The starting design was a 126-residue nanobody directed at a contractile injection system protein of the VgrG/Pvc8 family from Pseudomonadota, possibly a single domain of that protein. All structures and binding effects described here were predicted by computation, and none was measured in a laboratory.

Target sequence: MTHQSNLSYRFEPLASQDPFEVVSFTLDEALSTPFRLVLELVSYEDNVDFAHLLDKPALFTILRGQRPMRYVHGLISAFSQGDTGNCRTRYQAVVEPKLARAGLRSNWRIFQQQS

Starting nanobody: QVQLVESGGGLVQAGGSLRLSCAVSGRIFDNWYFGWFRQAPGKEREFVAGIHWAIDVSYVADSAKGRFTISRDNAKNSVYLQMDSLKPEDTALYYCAALDITKSTRFIAGGSYAYWGQGTQVTVSS

The predicted pose of the binder on its target:
Amino acid sequence: MTHQSNLSYRFEPLASQDPFEVVSFTLDEALSTPFRLVLELVSYEDNVDFAHLLDKPALFTILRGQRPMRYVHGLISAFSQGDTGNCRTRYQAVVEPKLARAGLRSNWRIFQQQS
Amino acid sequence: QVQLVESGGGLVQAGGSLRLSCAVSGRIFDNWYFGWFRQAPGKEREFVAGIHWAIDVSYVADSAKGRFTISRDNAKNSVYLQMDSLKPEDTALYYCAALDITKSTRFIAGGSYAYWGQGTQVTVSS
Repeated sequence: MTHQSNLSYRFEPLASQDPFEVVSFTLDEALSTPFRLVLELVSYEDNVDFAHLLDKPALFTILRGQRPMRYVHGLISAFSQGDTGNCRTRYQAVVEPKLARAGLRSNWRIFQQQS
Repeated sequence: QVQLVESGGGLVQAGGSLRLSCAVSGRIFDNWYFGWFRQAPGKEREFVAGIHWAIDVSYVADSAKGRFTISRDNAKNSVYLQMDSLKPEDTALYYCAALDITKSTRFIAGGSYAYWGQGTQVTVSS
């Protein structure tokens, strides 16, 4: 088992079947403010249906190997489609708290290159 | 390795309620989803609702939203589907299923569920 190289990230829009891979993310959270998760994503799907994403729940998971280390659950408050290249399209998602009472505290800033 | 047994189906009048139970035996891991699917005669099997085993994350299909609620009880190794305001179109064979999220590129509603129960019949009369 290698050091830090076993970290991986999953972004799961719960109302969509489109697969997304996480390129990078920024998670801002503090005791007095709602968290805000910004994700840079790629997919080979270029016809994603935004109605299945906007204002729908999503789950972001940080894993070490096969073991989930952290979950961030919220609603997709913004979603945008960017450039397409090499059969892959870039997307950005913003995830913010649901009105459900899940509380998460910490600051995470991780950038992961698309392989 | 995981076995799923549904119960709680039956005949009910339109507007009524049922609660389905899925008893889970075998090894269960925190990174699994459990889902309810249904299949009416002559139709394809469709996703109804799903729930994460370890955290309070769930999703209910649009056709059942506001009427059905999925829940779990980890201490009893059970998953439930509370069905309210039942309609004749809800008549179907209901299946419980399980998905290891680390072995699927698709998610709670679209994932390739690997373990299935034998189903419990729900019949809603008009």

Residues are numbered sequentially along each chain, not by an antibody scheme. In the starting model, all three of the binder's complementarity-determining regions (CDRs) met the target. In CDR1, Asn31 lay against target Pro68, and Tyr33 hydrogen-bonded to Glu12. In CDR2, His52, Ile55 and Val57 covered a strand surface formed by target Leu59, Tyr71 and His73, while Tyr59 rested on Leu14, Ala15 and Pro57. CDR3 followed the target from Arg10 to Gln17, with hydrogen bonds from Ile101, Ser104 and Arg106 and packing from Phe107 and Ile108.

Each mutant was made from the baseline, the best design up to that point, and compared with it.

## Mutant 1: His52 to Met

Methionine in place of His52 was predicted to reduce binding. The histidine, in CDR2, had packed against target Tyr71, whereas the mutant could not be placed on the target with confidence. A flexible chain may have been a poor stand-in for a compact, flat ring. His52 stayed.

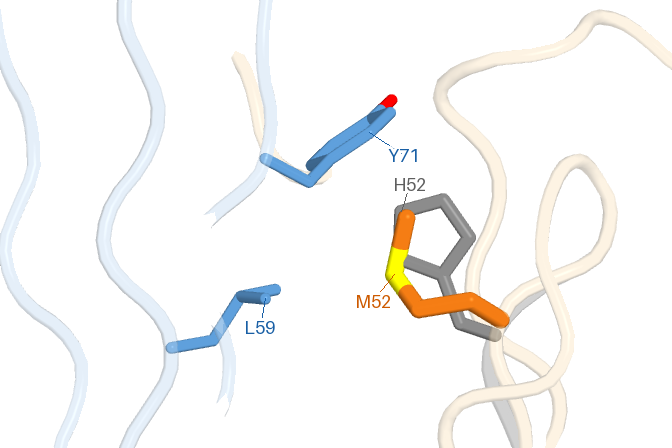
Methionine in place of His52 near target Leu59 and Tyr71, with the old side chain gray, the new one orange and the target's residues blue. Throughout, dashed lines are the polar contacts of just the one model drawn; only those that persist from model to model count as bonds in the text.

## Mutant 2: Tyr33 to Phe

With phenylalanine introduced in place of Tyr33, predicted affinity held steady. Removing the hydroxyl from this CDR1 residue ended its hydrogen bond to target Glu12, but the ring packed on Leu14. Among other shifts, binder Asp62 formed a salt bridge with target Lys56, and Ser104 lost its bond to Arg10. The gains and losses apparently balanced, and tyrosine was retained.

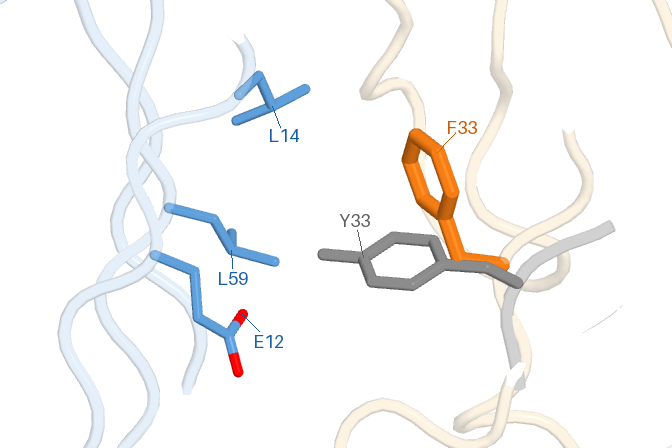
Phenylalanine in place of Tyr33, with target Glu12, Leu14 and Leu59.

## Mutant 3: His52 to Trp

Tryptophan in place of His52 greatly worsened predicted affinity. No reliable bound arrangement emerged to replace the one with histidine against target Tyr71. Tryptophan is aromatic but much bulkier, so this result and the methionine result suggested a site suited to a small ring. The baseline was unchanged.

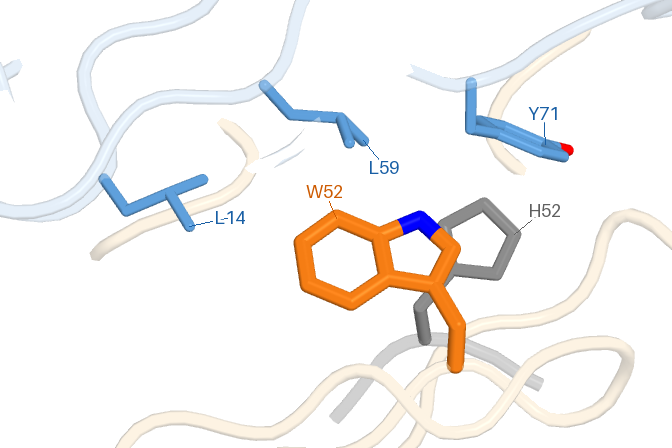
Tryptophan in place of His52, with target Leu14, Leu59 and Tyr71.

## Mutant 4: Ile55 to Met

Methionine in place of Ile55 was predicted to be detrimental. The CDR2 isoleucine had lain against target Leu59 and Tyr71, but the mutant's position on the target was uncertain. Both side chains are nonpolar, so methionine's greater reach and lack of branching were the likelier causes. The substitution was dropped.

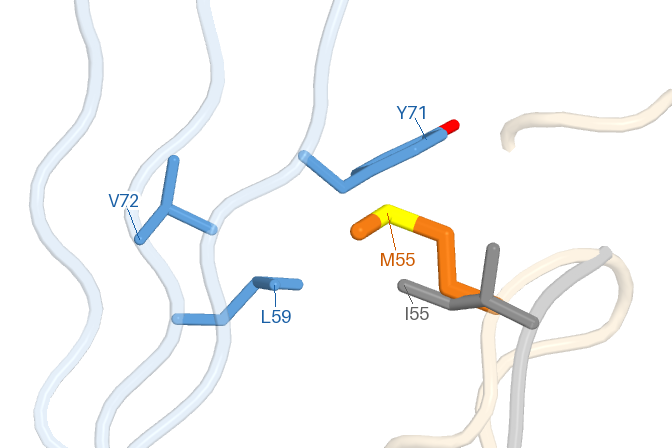
Methionine in place of Ile55, laid onto the earlier design's pose, with target Leu59, Tyr71 and Val72.

## Mutant 5: Tyr59 to Asn

The mutant with asparagine in place of Tyr59 was predicted to be a far worse binder than the baseline. The CDR2 tyrosine had spanned target Leu14, Ala15 and Pro57, and without it the model settled on no dependable complex. A short polar amide probably could not cover this nonpolar patch. Tyr59 was kept.

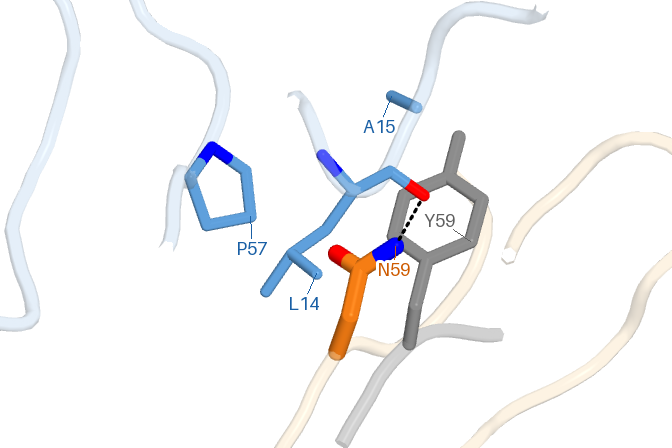
Asparagine in place of Tyr59, with target Leu14, Ala15 and Pro57.

## Mutant 6: Ile101 to Thr

Threonine in place of Ile101 was predicted to enhance binding. The CDR3 isoleucine had hydrogen-bonded to target Arg10 through its backbone, whereas threonine did so through its side chain. Binder Arg106 gained packing on target Pro19 and Phe107 on Arg10, although Ser104 lost its bond to Arg10 and Phe107 left Pro13. A small hydroxyl-bearing residue plausibly suited the charged arginine better than a hydrocarbon did. This mutant became the baseline.

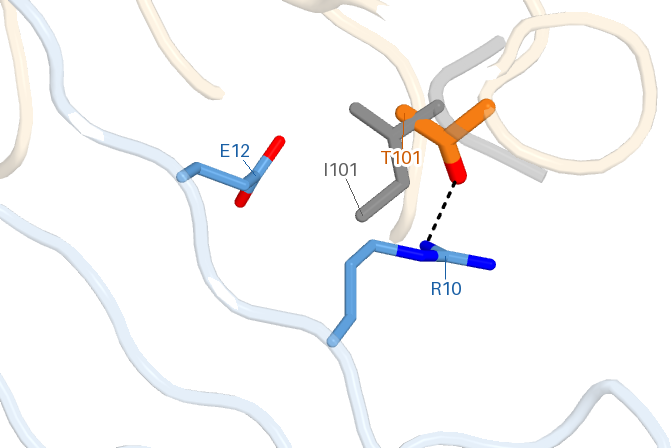
Threonine in place of Ile101, with target Arg10 and Glu12.

## Mutant 7: Phe107 to Val

With valine in place of Phe107, the modelled affinity was essentially unchanged. The CDR3 ring had packed on target Arg10 and Glu12, and valine reached only Glu12. Binder Thr101 exchanged its side-chain bond to Arg10 for a backbone one, Ser104 regained its own, and Tyr33 met target Leu14. These adjustments may have offset the smaller side chain. The baseline kept Phe107.

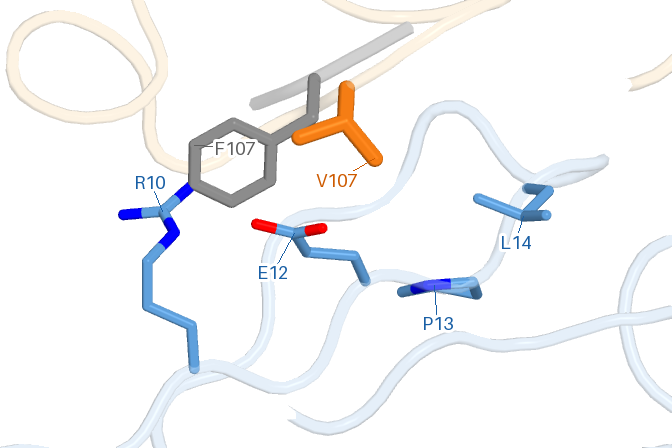
Valine in place of Phe107, with target Arg10, Glu12, Pro13 and Leu14.

## Mutant 8: Ser104 to Asp

Aspartate in place of Ser104 maintained predicted affinity. Neither residue held a steady contact with the target from this CDR3 position, so the new charge had no evident partner. Nearby, binder Arg106 moved from target Gln17 and Pro19 to Arg10 and Glu12, suggesting that the loop had several comparable arrangements. Serine remained.

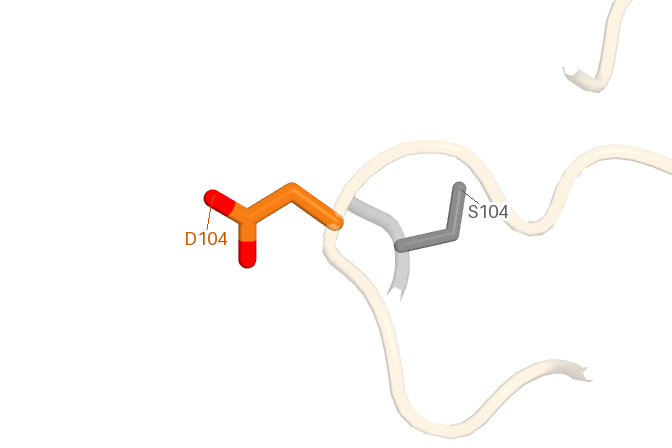
Aspartate in place of Ser104, with no target residue close enough to be drawn.

## Mutant 9: Ile55 to Val

Valine in place of Ile55 was predicted to be beneficial. Though shorter by one carbon, it kept the contacts with target Leu59 and Tyr71 and added His73. Binder Tyr33 also gained packing on target Leu14, His52 on Leu59 and Tyr59 on Lys56, while Thr102 left Gln66. A smaller branched side chain may have let CDR2 settle closer, consistent with the loss seen for the longer methionine. Val55 joined Thr101 in the baseline.

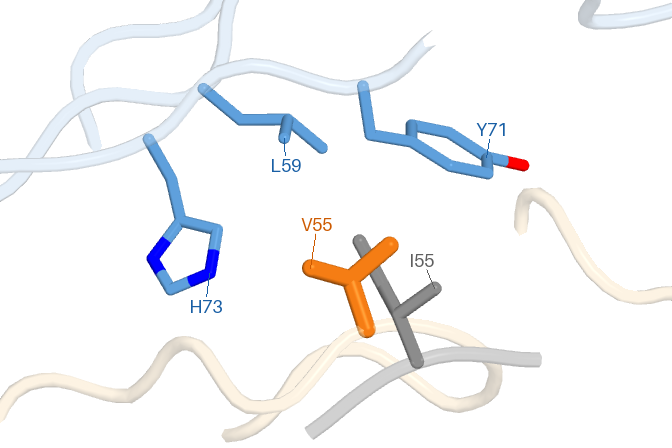
Valine in place of Ile55, with target Leu59, Tyr71 and His73.

## Mutant 10: Thr102 to Val

The mutant with valine in place of Thr102 was computed to bind about as well as the baseline. The CDR3 threonine had no persistent contact, and valine packed against target Gln66. Touching this polar residue apparently added little, and the substitution was not carried forward.

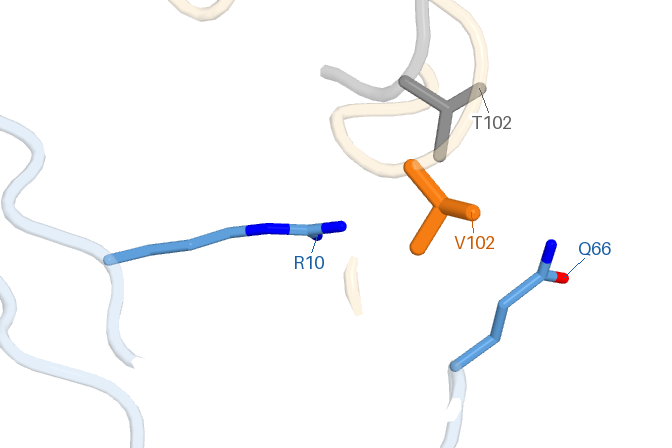
Valine in place of Thr102, with target Arg10 and Gln66.

## Mutant 11: Leu99 to Lys

Lysine in place of Leu99 was predicted to reduce binding sharply. Neither side chain made steady contact with the target from this CDR3 position. However, binder Tyr33 lost both its hydrogen bond and its packing with target Glu12, and Ile108 slid from Leu14 to Ala15. New contacts from Thr102 to Arg10 and from Phe107 to Leu14 did not compensate. Leucine may have supported the binding loops in a way that a charged chain could not, and it was retained.

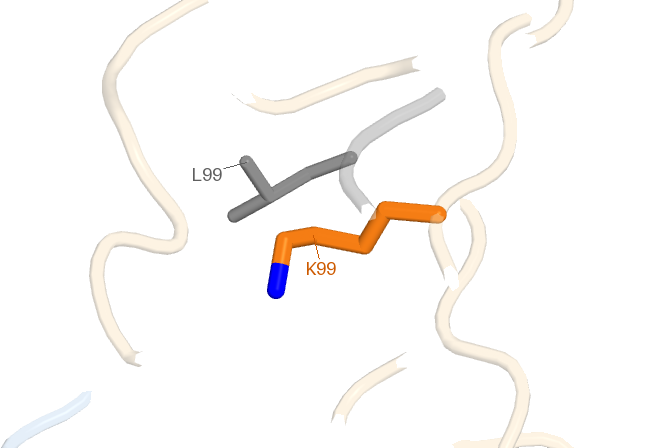
Lysine in place of Leu99, with no target residue close enough to be drawn.

## Mutant 12: Tyr59 to Gln

With glutamine introduced in place of Tyr59, predicted affinity fell steeply. The tyrosine had by then covered target Lys56 as well as Leu14, Ala15 and Pro57, and the mutant yielded no trustworthy placement. Glutamine is longer than asparagine yet also fared badly, which pointed to a need for the broad ring. Tyr59 stayed.

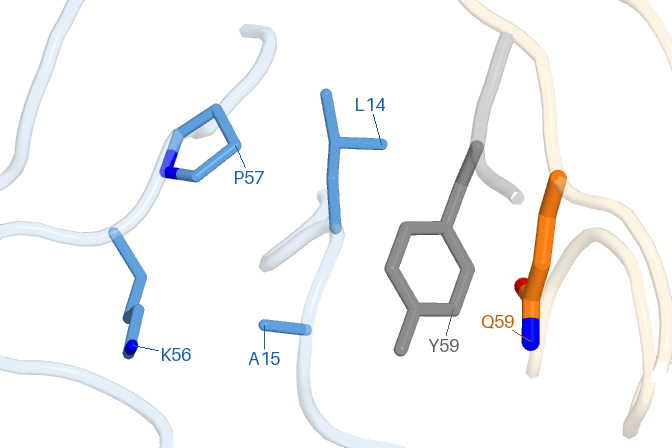
Glutamine in place of Tyr59, with target Leu14, Ala15, Lys56 and Pro57.

## Mutant 13: Asp56 to Asn

Asparagine in place of Asp56 left predicted affinity about where it was. Both residues only grazed target His73 from CDR2, so the negative charge seemed to matter little. The baseline kept aspartate.

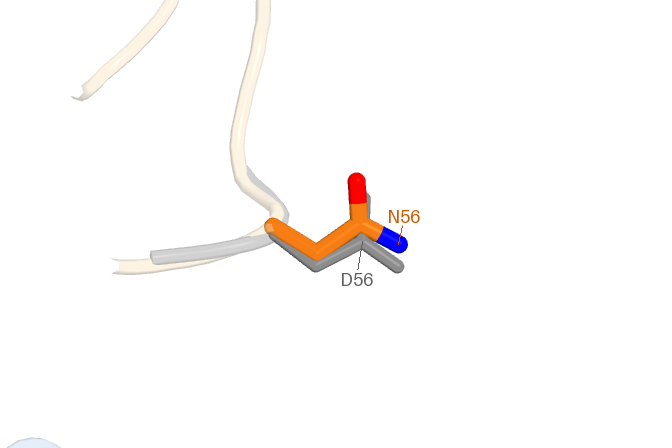
Asparagine in place of Asp56, with no target residue close enough to be drawn.

## Mutant 14: Tyr33 to Thr

Threonine in place of Tyr33 was predicted to be highly detrimental. Tyrosine had hydrogen-bonded to target Glu12 and packed on Glu12 and Leu14, whereas threonine held no lasting contact. Binder Val55 also lost target Leu59, and Tyr59 lost Lys56. Since phenylalanine had been tolerated in the starting design, the ring's bulk and reach probably mattered more than the hydroxyl. Tyr33 was kept.

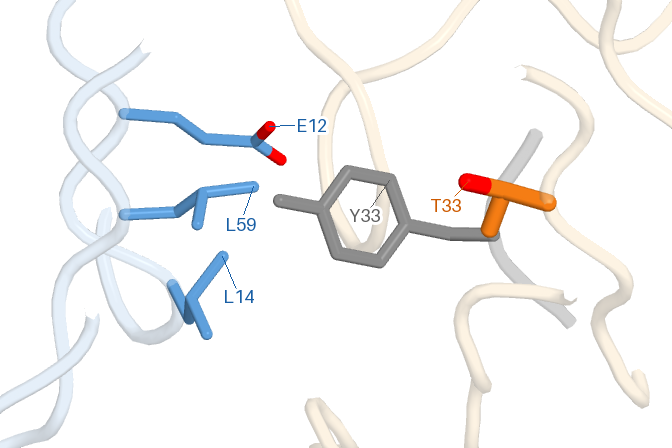
Threonine in place of Tyr33, with target Glu12, Leu14 and Leu59.

## Mutant 15: Val55 to Thr

The mutant with threonine in place of Val55 was expected to bind far more weakly than the baseline. Of valine's partners on the target, it kept Tyr71 but lost Leu59 and His73. Binder Val57 also left target Leu14, and Tyr59 left Lys56. Threonine has nearly the shape of valine, so the likely cause was a hydroxyl set against a largely nonpolar surface. Val55 remained.

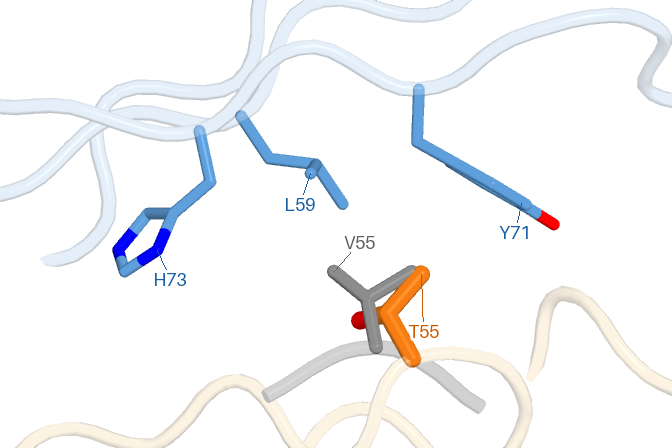
Threonine in place of Val55, with target Leu59, Tyr71 and His73.

## Mutant 16: Asn31 to Thr

Threonine in place of Asn31 was predicted to strengthen binding. The CDR1 asparagine had touched target Pro68 in the starting design but no longer did so consistently in the baseline. Threonine restored that packing, perhaps because its methyl group suited the proline ring better than an amide did. The substitution was adopted.

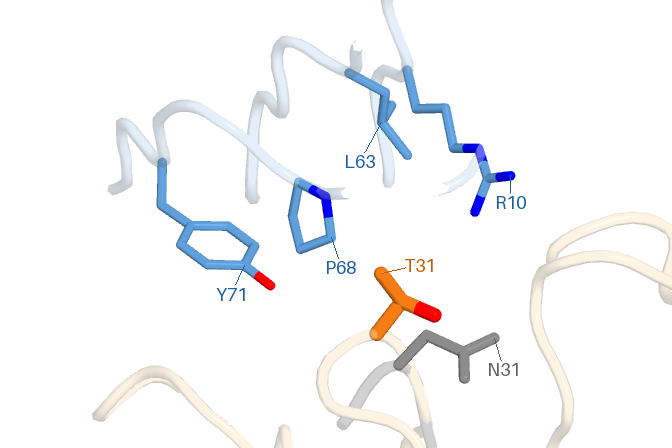
Threonine in place of Asn31, with target Arg10, Leu63, Pro68 and Tyr71.

## The resulting design

The best design combined Thr31, Val55 and Thr101. It was predicted to bind far better than the starting nanobody, and its interface was modelled with confidence.

Final nanobody: QVQLVESGGGLVQAGGSLRLSCAVSGRIFDTWYFGWFRQAPGKEREFVAGIHWAVDVSYVADSAKGRFTISRDNAKNSVYLQMDSLKPEDTALYYCAALDTTKSTRFIAGGSYAYWGQGTQVTVSS

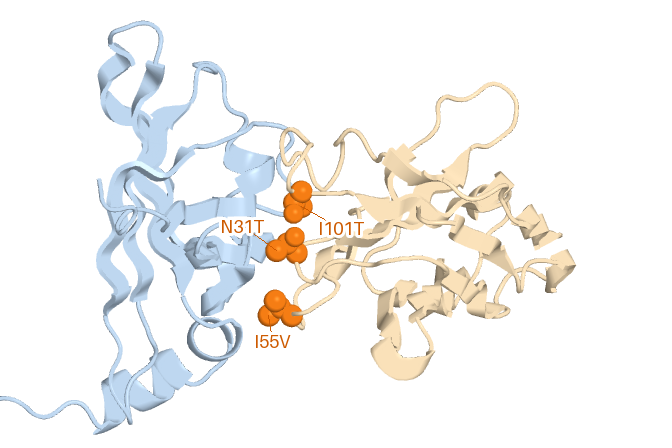
The whole final complex, with the target pale blue, the binder pale orange and the side chains that differ from the start as orange spheres.

## What the target favored

The predictions favored close, mostly nonpolar packing on the target's Leu59, Tyr71 and His73 and on the neighboring patch around Leu14. CDR2 supplied much of it, through a compact histidine at binder position 52, a small branched hydrophobic residue at 55 and a broad aromatic ring at 59, supported by Ala54 and Val57. In CDR1, position 33 called for an aromatic ring beside target Glu12 and Leu14, and threonine suited position 31 against Pro68.

In the final CDR3, Ile108 packed on target Leu14, and Ala109 formed a backbone-to-backbone hydrogen bond with that residue, although neither position was varied. Threonine was favored at 101, but its bond to target Arg10 was not among the final model's steady contacts, so the reason remained uncertain. Binder positions 56, 102, 104 and 107 each tolerated the one substitution tried.

The predictions argued against methionine or tryptophan at binder position 52, a longer or polar side chain at 55, and small polar residues in place of the rings at 33 and 59. They also disfavored lysine at 99, even though that position made no steady contact with the target.